Design review of an antibody Fv against a Variovorax NUDIX hydrolase

The starting design is a 233-residue antibody Fv that sits against a NUDIX hydrolase from Variovorax, mainly through CDR-H2, CDR-H3, CDR-L1 and CDR-L3. All structures and binding outcomes here are computed, not measured.

Target sequence: MSISDDTWPFSDAPNVACFTVRSIMNEAAPILLVFHDEDDGAWQMLPGGGADASEAMIVGLKQLVQLDETLVELANLPLGWFARREDKNSPWISRPRAEFPAD

Starting design: VH: EVQLVQSGAEVKKPGSSVKVSCKASGGTSNISAVSWVRQAPGQGLEWMGVIVRTYDYENYAQKFQGRVTITADESTSTAYMELSSLRSEDTAVYYCARIYDEDGSIYVDYWGQGTLVTVSS VL: NFMLTQPHSVSESPGKTVTISCTRSSGKVRLLGVQWYQQRPGSAPTTVIYENNKRFSGVPDRFSGSIDSSSNSASLTISGLKTEDEADYYCQSLKPKTLALVFGGGTKLTVL

Predicted structure:
């Protein structure tokens, strides 16, 4: 891990809880979609598909950053925005939530 | 099956403090994550705060910030809630609620029997 | 920030079915699982449903939970009502960032 506590770029503490899914944590699925929710400031880290409660996991923000250090690029993602990329080697592209395609 | 056994009822004067204990026993008992919830007479459930040892995390409802401290001692399977500067409106039944946090799921699985704290002069 | 809204009371006869609603004011109710607790008079709450629709250990299968995404609500359904089901029922959801438990106001179930 190349990010230390004294270089932590998020305004949220490293130990805040984040929503993710079991495929990311247990099956090495890449993180391809990130939401910074406006209503409660929560972070969602997703593989790009939908999720339900049976897929849900709650993990610490630092744990996800250790899994994928490109998440530090999203430290300033505004509330109510999302970031998306095509694959783990593509750049993150950020947009307001209103521009997220309807499922 | 896990049981959570709380300390007995207390009568306190305004301005004092109370410390309520919650001991887990039976089954695969552990107290690594616990929330405290109170219920004033005739009222609903009110969240006070949480400790989660897995994340090295604690948080308190804004209403109680500065007056409540939640701790857990895993060696004795016991959690504690201390509420200071007591007022008459703190009269309530106080519950510990164990948080299941294995495998990334987060939900209350077991509740303590409750501890009545009465604050009166 | 969000609120969970429950009816204050519901009533139904023994043997019938009742549904208790829990409406979330903002953010998707389905995303983070809804819990349900039963509190009989004079007793501590006990966990009935977790993660929307999973019954906790020992809970009879006449208790079920569901989600309606179109109304952004959760429901607890109790079939084959028994007098022992008379209790207060609370829904609860989690704020993931803070791990705060958000409770509904509670629903008093009367079995007549």
């Amino acid at each position: 891990m190349s990010i230390s506590d004294d270089t932590w770029p998020f305004s949220d503490a490293p130990n805040v809880a984040c929503f993710t899914v079991r495929s990311i944590m247990n099956e090495a699925a890449p993180i391809l979609l990130v939401f910074h929710d406006e209503d409660d400031g929560a972070w969602q880290m997703l593989p790009g598909g939908g999720a339900d409660a049976s897929e849900a996991m709650i993990v610490g923000l630092k744990q996800l950053v250790q899994l994928d250090e490109t998440l530090v690029e999203l430290a300033n993602l505004p509330l109510g925005w999302f970031a998306r990329r095509e694959d783990k080697n593509s750049p993150w592209i950020s947009r307001p939530r209103a521009e997220f395609p309807a499922d | 099956e896990v049981q959570l056994v709380q300390s007995g009822a207390e009568v306190k004067k305004p301005g004092s403090s109370v410390k309520v204990s919650c001991k887990a026993s039976g089954g695969t008992s552990n107290i690594s994550a616990v929330s405290w919830v109170r219920q004033a007479p005739g009222q609903g459930l009110e969240w006070m705060g949480v400790i989660v040892r897995t994340y090295d995390y604690e948080n308190y409802a804004q209403k109680f910030q500065g007056r409540v401290t939640i701790t857990a001692d895993e060696s004795t399977s016991t959690a504690y809630m201390e509420l200071s500067s007591l007022r008459s409106e703190d009269t309530a039944v106080y519950y510990c609620a164990r948080i299941y946090d294995e495998d990334g799921s987060i939900y209350v699985d077991y509740w303590g029997q409750g501890t009545l704290v009465t604050v009166s002069s | 920030n969000f609120m969970l809204t429950q009816p204050h009371s519901v009533s139904e006869s023994p043997g019938k079915t009742v549904t208790i609603s829990c409406t979330r004011s903002s953010g998707k109710v389905r995303l983070l699982g809804v819990q349900w607790y039963q509190q009989r008079p004079g007793s501590a709450p006990t966990t009935v449903i977790y993660e929307n629709n999973k019954r906790f250990s020992g809970v009879p299968d006449r208790f079920s939970g569901s989600i309606d995404s179109s109304s952004n609500s959760a429901s607890l359904t109790i079939s084959g009502l028994k007098t022992e089901d008379e209790a207060d029922y609370y829904c609860q959801s989690l704020k993931p960032k803070t791990l705060a438990l958000v409770f509904g106001g509670g629903t008093k179930l009367t079995v007549l």

Numbering is sequential along each chain. Binder residues carry VH or VL, and residues without a prefix belong to the target.

VH Y55 and VH G104 hydrogen-bond to the backbone of strand residue I58, while VH I106 rests against that residue. VH D103 and VH S105 engage R22, and VH D56 reaches N15. VL L31 and VL L32 cover F19, CDR-L3 meets D12, A17, G41 and A42, and VL N1 bonds to the D39 backbone.

Step 1 is VH D103Y/VH G104Y/VL R30Y. The aspartate has a salt bridge and a backbone hydrogen bond to R22, the glycine pairs backbones with I58, and the arginine grazes D52 and A53. Probably, the combination leaves the Fv binding less tightly than the starting design. The variant cannot be placed reliably, so no single substitution can be blamed.

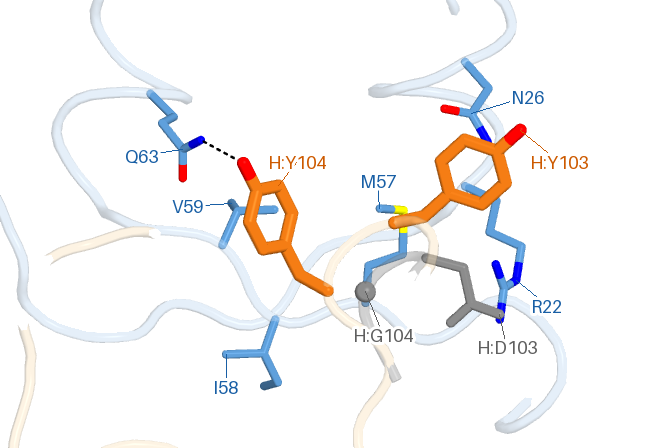
VH G104Y and VH D103Y near R22, M57, I58 and V59, with old side chains gray, new ones orange and target residues blue. The close-ups each come from a single predicted structure, whose polar contacts are dashed; only those that persist from model to model count as bonds in the text.

Step 2 makes VH G104Y alone, at the glycine bonded to I58. When it is introduced into the current lead, still the starting design, predicted binding declines sharply. There is no dependable pose, but a ring plausibly cannot fit where the two backbones approach so closely.

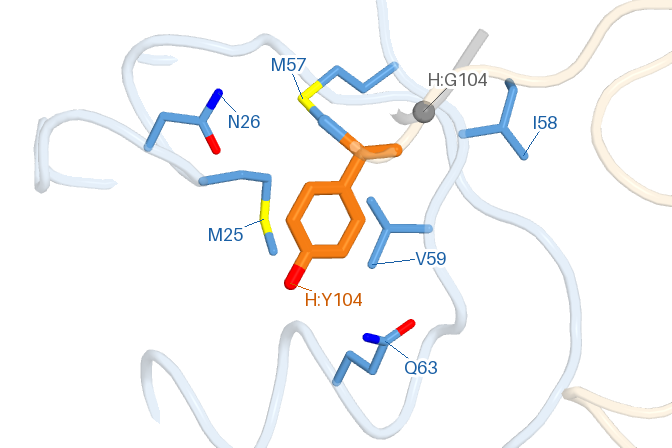
VH G104Y beside M57, I58, V59 and Q63.

Step 3, VH S105D/VL L32P, replaces a serine that hydrogen-bonds to R22 and a leucine lying against F19. The expected effect on affinity is detrimental. The pose is uncertain. Aspartate could in principle suit R22, while proline may distort CDR-L1, but their effects are not separated.

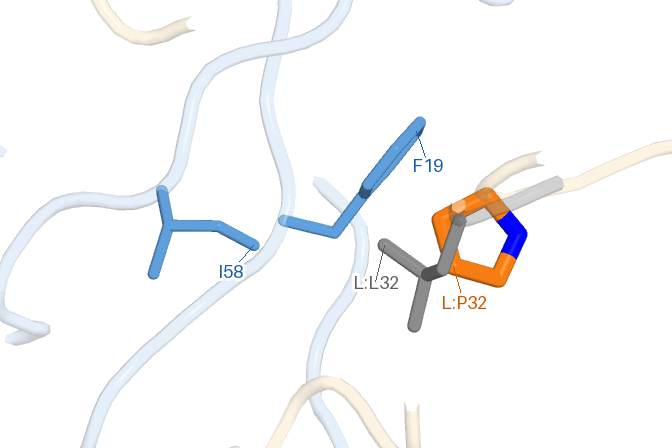
VL L32P with F19 and I58.

Step 4, VH Y57H/VH G104Y, changes a tyrosine that brushes N15 along with the glycine at I58. The pair is a probable impairment to binding. Again no trustworthy pose emerges. The result agrees with step 2, though the histidine's own contribution is unclear.

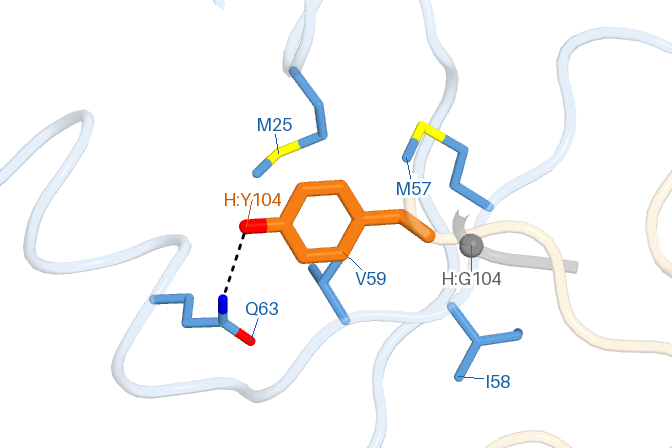
VH G104Y among M25, M57, I58 and V59.

Step 5 is VH D103E/VL L31D/VL N52W. The old residues respectively pair with R22, lean on F19 and skim A53. Much weaker binding is computed. Without a settled pose the cause stays open, although a carboxylate would be a poor partner for the F19 ring.

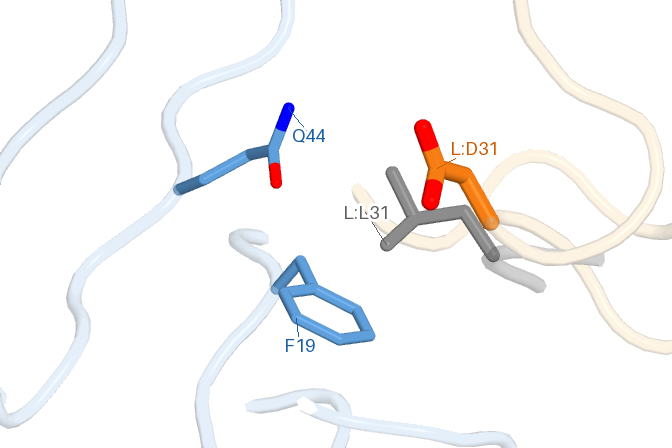
VL L31D near F19 and Q44, with the variant laid onto the earlier design's pose.

Step 6, VH D56Y/VH S105T, alters the aspartate whose backbone bonds to N15 and the serine bonded to R22. The pair is predicted to weaken binding, so the starting design remains the current lead. Extra bulk may disturb these polar sites, but there is no reliable structure to confirm it.

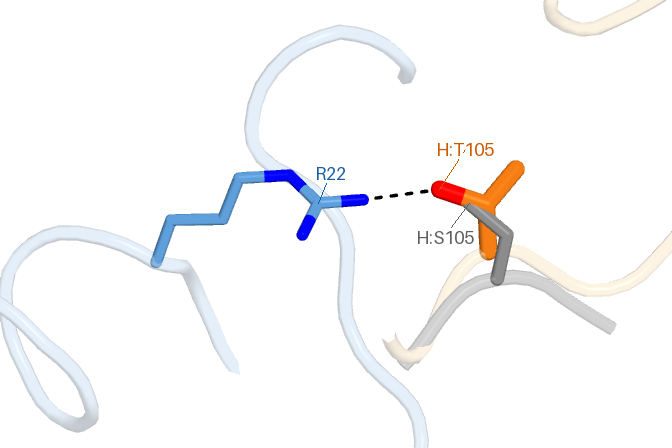
VH S105T next to R22.

Step 7, VH Y57I, replaces the tyrosine in glancing contact with N15. Probably, it leaves the Fv binding far more tightly, and it is carried forward. The isoleucine has no lasting target contact, but its surroundings rearrange. The backbone bond to N15 passes from VH D56 to VH T54, VH Y55 moves from V59 to A17, VL L99 leaves A17, and VL L32 reaches I58. The benefit therefore looks indirect, perhaps because CDR-H2 settles better without the ring.

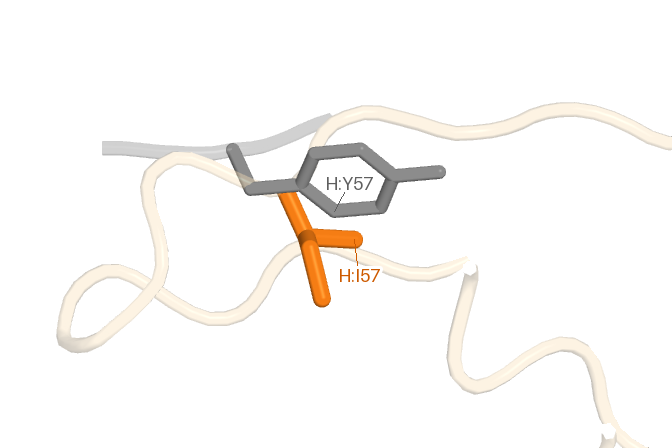
VH Y57I, with the old binder laid onto the new pose and no target residue close enough to draw.

Step 8, VH Y55R, changes the tyrosine that now lies against A17 and I58 and bonds to the I58 backbone. When it enters the current lead, modelled binding declines steeply. The arginine bonds to the N15 backbone instead, and the pose shifts. VL gains contacts with D39 and D40, but VH D103 and VH S105 lose their hydrogen bonds to R22. Those losses, with the tyrosine's packing, likely outweigh the gains.

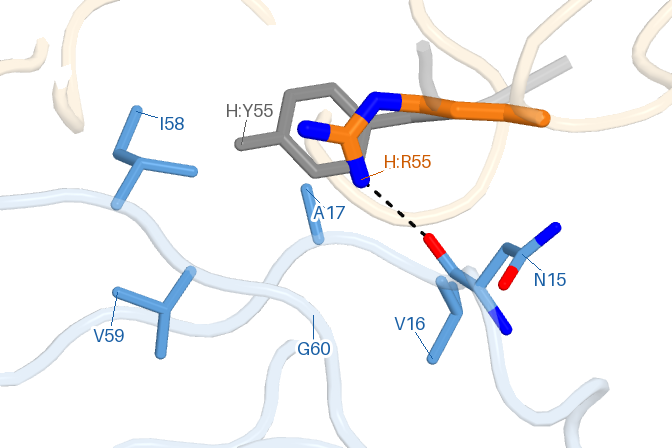
VH Y55R with N15, A17, I58 and V59.

Step 9, VH D56K, reverses the charge of an aspartate that hydrogen-bonds to N15. The predicted effect on affinity is detrimental. Lysine hardly reaches N15, and although VL E51 gains a salt bridge to R22, VL L31 comes off F19 and VL L32 off I58. A long side chain seems ill suited to this short-range polar contact.

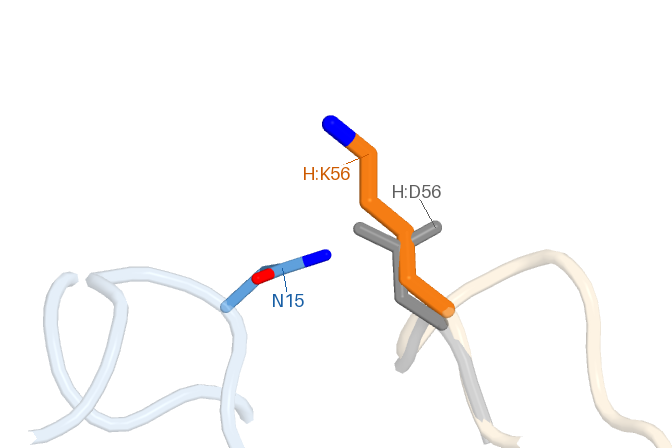
VH D56K beside N15.

Step 10 is VH Y55I/VL K28N/VL L31W. The tyrosine contacts A17 and I58, the lysine forms a salt bridge with the target's own D103, and the leucine covers F19. The set is a probable impairment to binding, and a large one. Tryptophan spreads across F19, Q44 and L46, but asparagine holds no stable contact and isoleucine offers just a backbone bond to N15. Losing the I58 bond and the lysine's salt bridge may be the cost, though neither is isolated.

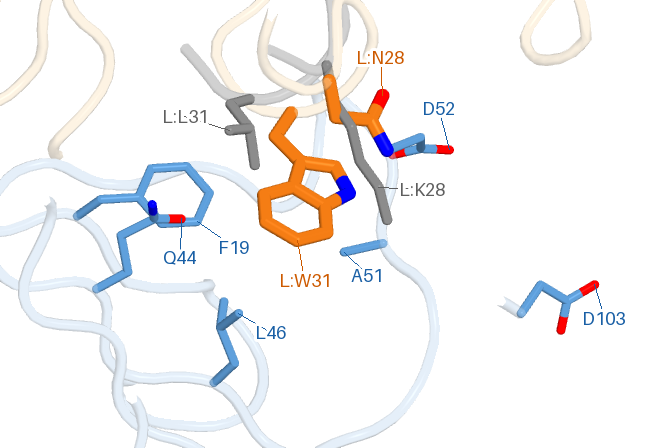
VL L31W and VL K28N with the target's F19, Q44, L46 and D103.

Step 11 is VH Y55R/VL L32W/VL P96V. The tyrosine sits on A17 and I58, the leucine on F19 and I58, and the proline on A42. Tighter binding is computed, and all three substitutions join the current lead. In a shifted pose, valine lies along A17, C18 and F19, tryptophan meets F19, and VL N1 and VL R24 engage D39. The arginine now bonds to the I58 backbone, and to N15 through its own backbone. Since it fares badly alone, one or both VL changes probably compensate for it or help it fit, perhaps through valine's broader nonpolar contact with the strand.

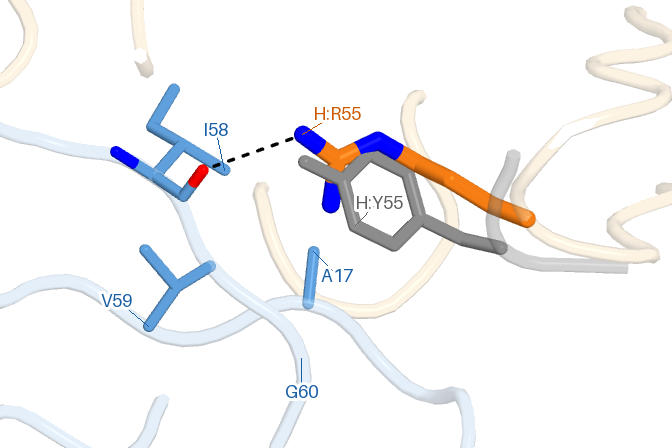
VH Y55R near A17, I58, V59 and G60, with the old binder laid onto the new pose.

Step 12, VH G104Q, adds a side chain to the glycine paired with I58. It is predicted to weaken binding greatly. Glutamine touches M57, but the backbone hydrogen bond disappears, suggesting that the close approach glycine allows matters more than added packing.

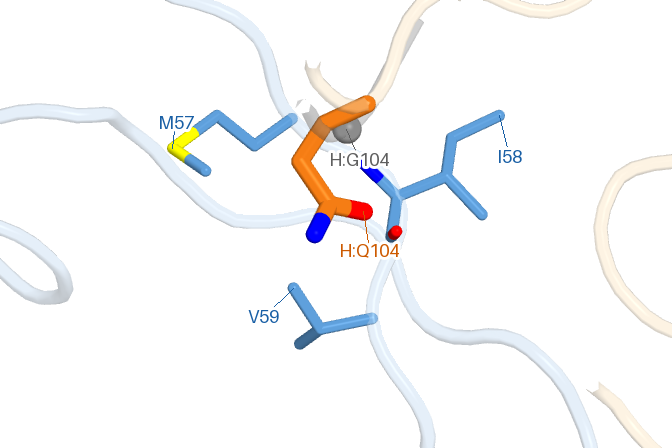
VH G104Q against M57, I58 and V59.

Step 13, VH S29F, changes a CDR-H1 serine with no persistent target contact. Probably, it leaves the Fv binding about as tightly, and it is not kept. Phenylalanine finds no partner either, so the position appears to lie outside the interface.

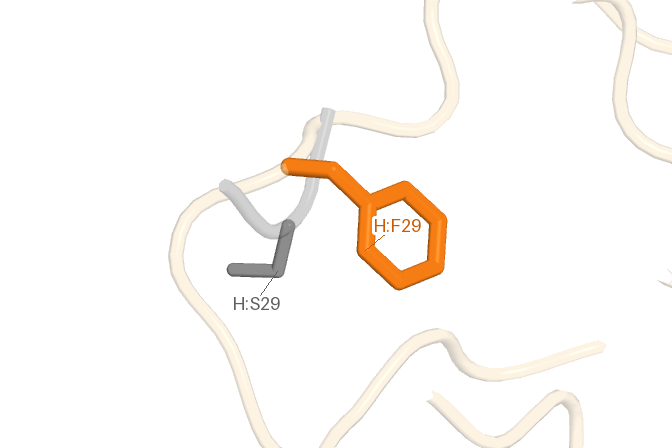
VH S29F, with no target residue near enough to show.

Step 14, VH D103S, replaces an aspartate that in the current lead bonds to R22 through its backbone. When serine is introduced, predicted binding holds roughly steady, and the aspartate stays. Serine makes the same bond, which likely explains the tolerance: a main-chain contact need not depend on side-chain charge.

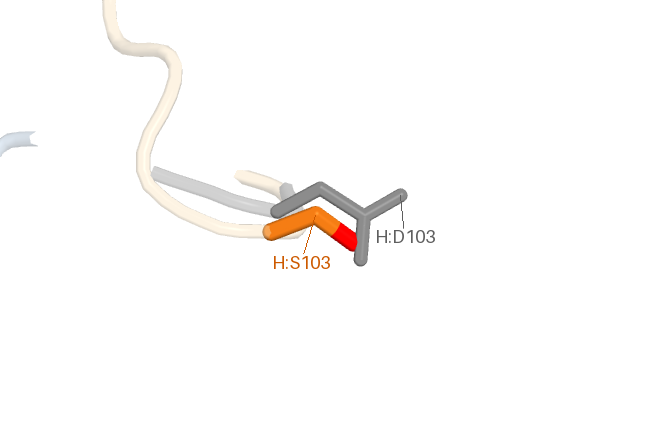
VH D103S, with no target residue within drawing range.

Step 15, VH G104I/VH S105W, changes the neighbors bonded to I58 and R22. The expected effect on affinity is detrimental. Tryptophan reaches F19 and I58, but isoleucine only grazes R22, A56 and I58. Both original hydrogen bonds go, as does that from VH D103 to R22. New hydrophobic contact apparently fails to repay the loss of these polar anchors.

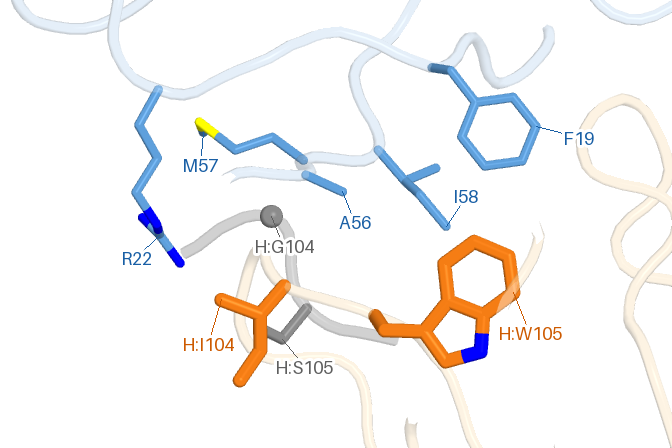
VH G104I and VH S105W among F19, R22, A56 and I58.

Step 16, VH D56S/VL G33L, replaces an aspartate whose backbone bonds to N15 and a glycine without a regular target contact. The pair is a probable improvement in binding and is carried forward. Serine preserves the N15 bond, leucine settles against F19 and A56, and VL R30 gains contact with F35, L46 and F100. Filling nonpolar space beside F19 is a plausible reason, but neither substitution is tested alone.

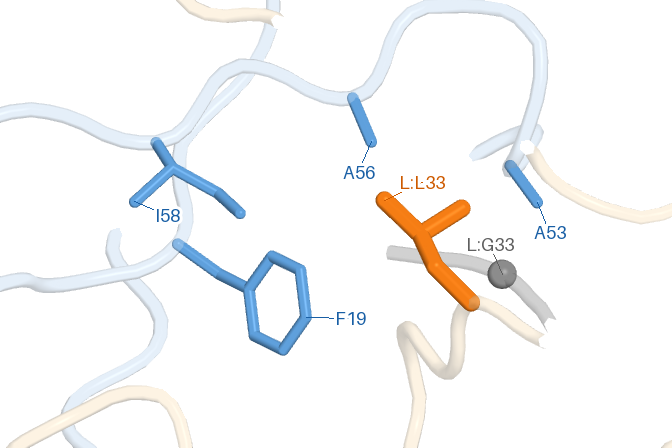
VL G33L with F19, A53, A56 and I58.

Step 17 is VL K28H/VL L31N/VL K97L. VL K28 brushes R97, while VL L31 nestles among F19, L46, A51 and A53 and bonds through its backbone to Q44. VL K97 forms a salt bridge with D12, lies along V16 and bonds to the backbones of A17 and G41. Much weaker binding is computed. Histidine gains a hydrogen bond to R97, but asparagine touches only F19 and Q44, and the new leucine keeps V16 and G41 without the lysine's polar bonds. CDR-H2 also loses bonds to I58 and N15. The likely problem, though not isolated, is a polar group in a nonpolar patch together with a nonpolar group where charge was useful.

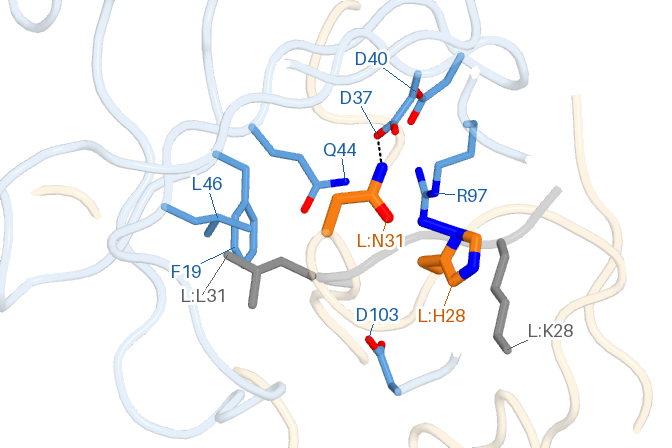
VL L31N and VL K28H with F19, Q44, L46 and R97.

The best design overall is the one from step 16, predicted to bind far more tightly than the start. It carries Y55R/D56S/Y57I in VH and L32W/G33L/P96V in VL, and its interface is modelled with confidence.

Final design: VH: EVQLVQSGAEVKKPGSSVKVSCKASGGTSNISAVSWVRQAPGQGLEWMGVIVRTRSIENYAQKFQGRVTITADESTSTAYMELSSLRSEDTAVYYCARIYDEDGSIYVDYWGQGTLVTVSS VL: NFMLTQPHSVSESPGKTVTISCTRSSGKVRLWLVQWYQQRPGSAPTTVIYENNKRFSGVPDRFSGSIDSSSNSASLTISGLKTEDEADYYCQSLKVKTLALVFGGGTKLTVL

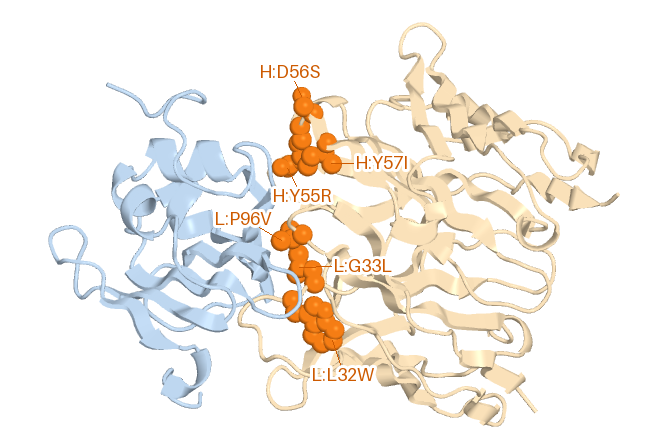
The whole final complex, with the target pale blue, the binder pale orange and side chains that differ from the start as orange spheres.

The predictions favor nonpolar cover over F19 and I58, supplied by VL L31, VL L33, VL V96 and VH I106. Around that patch they favor glycine at VH 104 for backbone pairing with I58, serine at VH 105 for R22, a short polar residue at VH 56 beside N15, and isoleucine over tyrosine at VH 57. Basic side chains meet the acidic loops, VL K97 at D12 and VL R24 at D39 and D40. VH 55 does best when it hydrogen-bonds to the I58 backbone, as tyrosine does and as arginine does once accompanied by VL L32W/VL P96V.

The clearest things to avoid are bulk at VH 104, lysine at VH 56 and VH Y55R on its own. Polar residues at VL 31 and loss of the VL 97 lysine also look unfavorable, though that evidence comes only from combined substitutions. Phenylalanine at VH 29 and serine at VH 103 are tolerated but bring no predicted gain.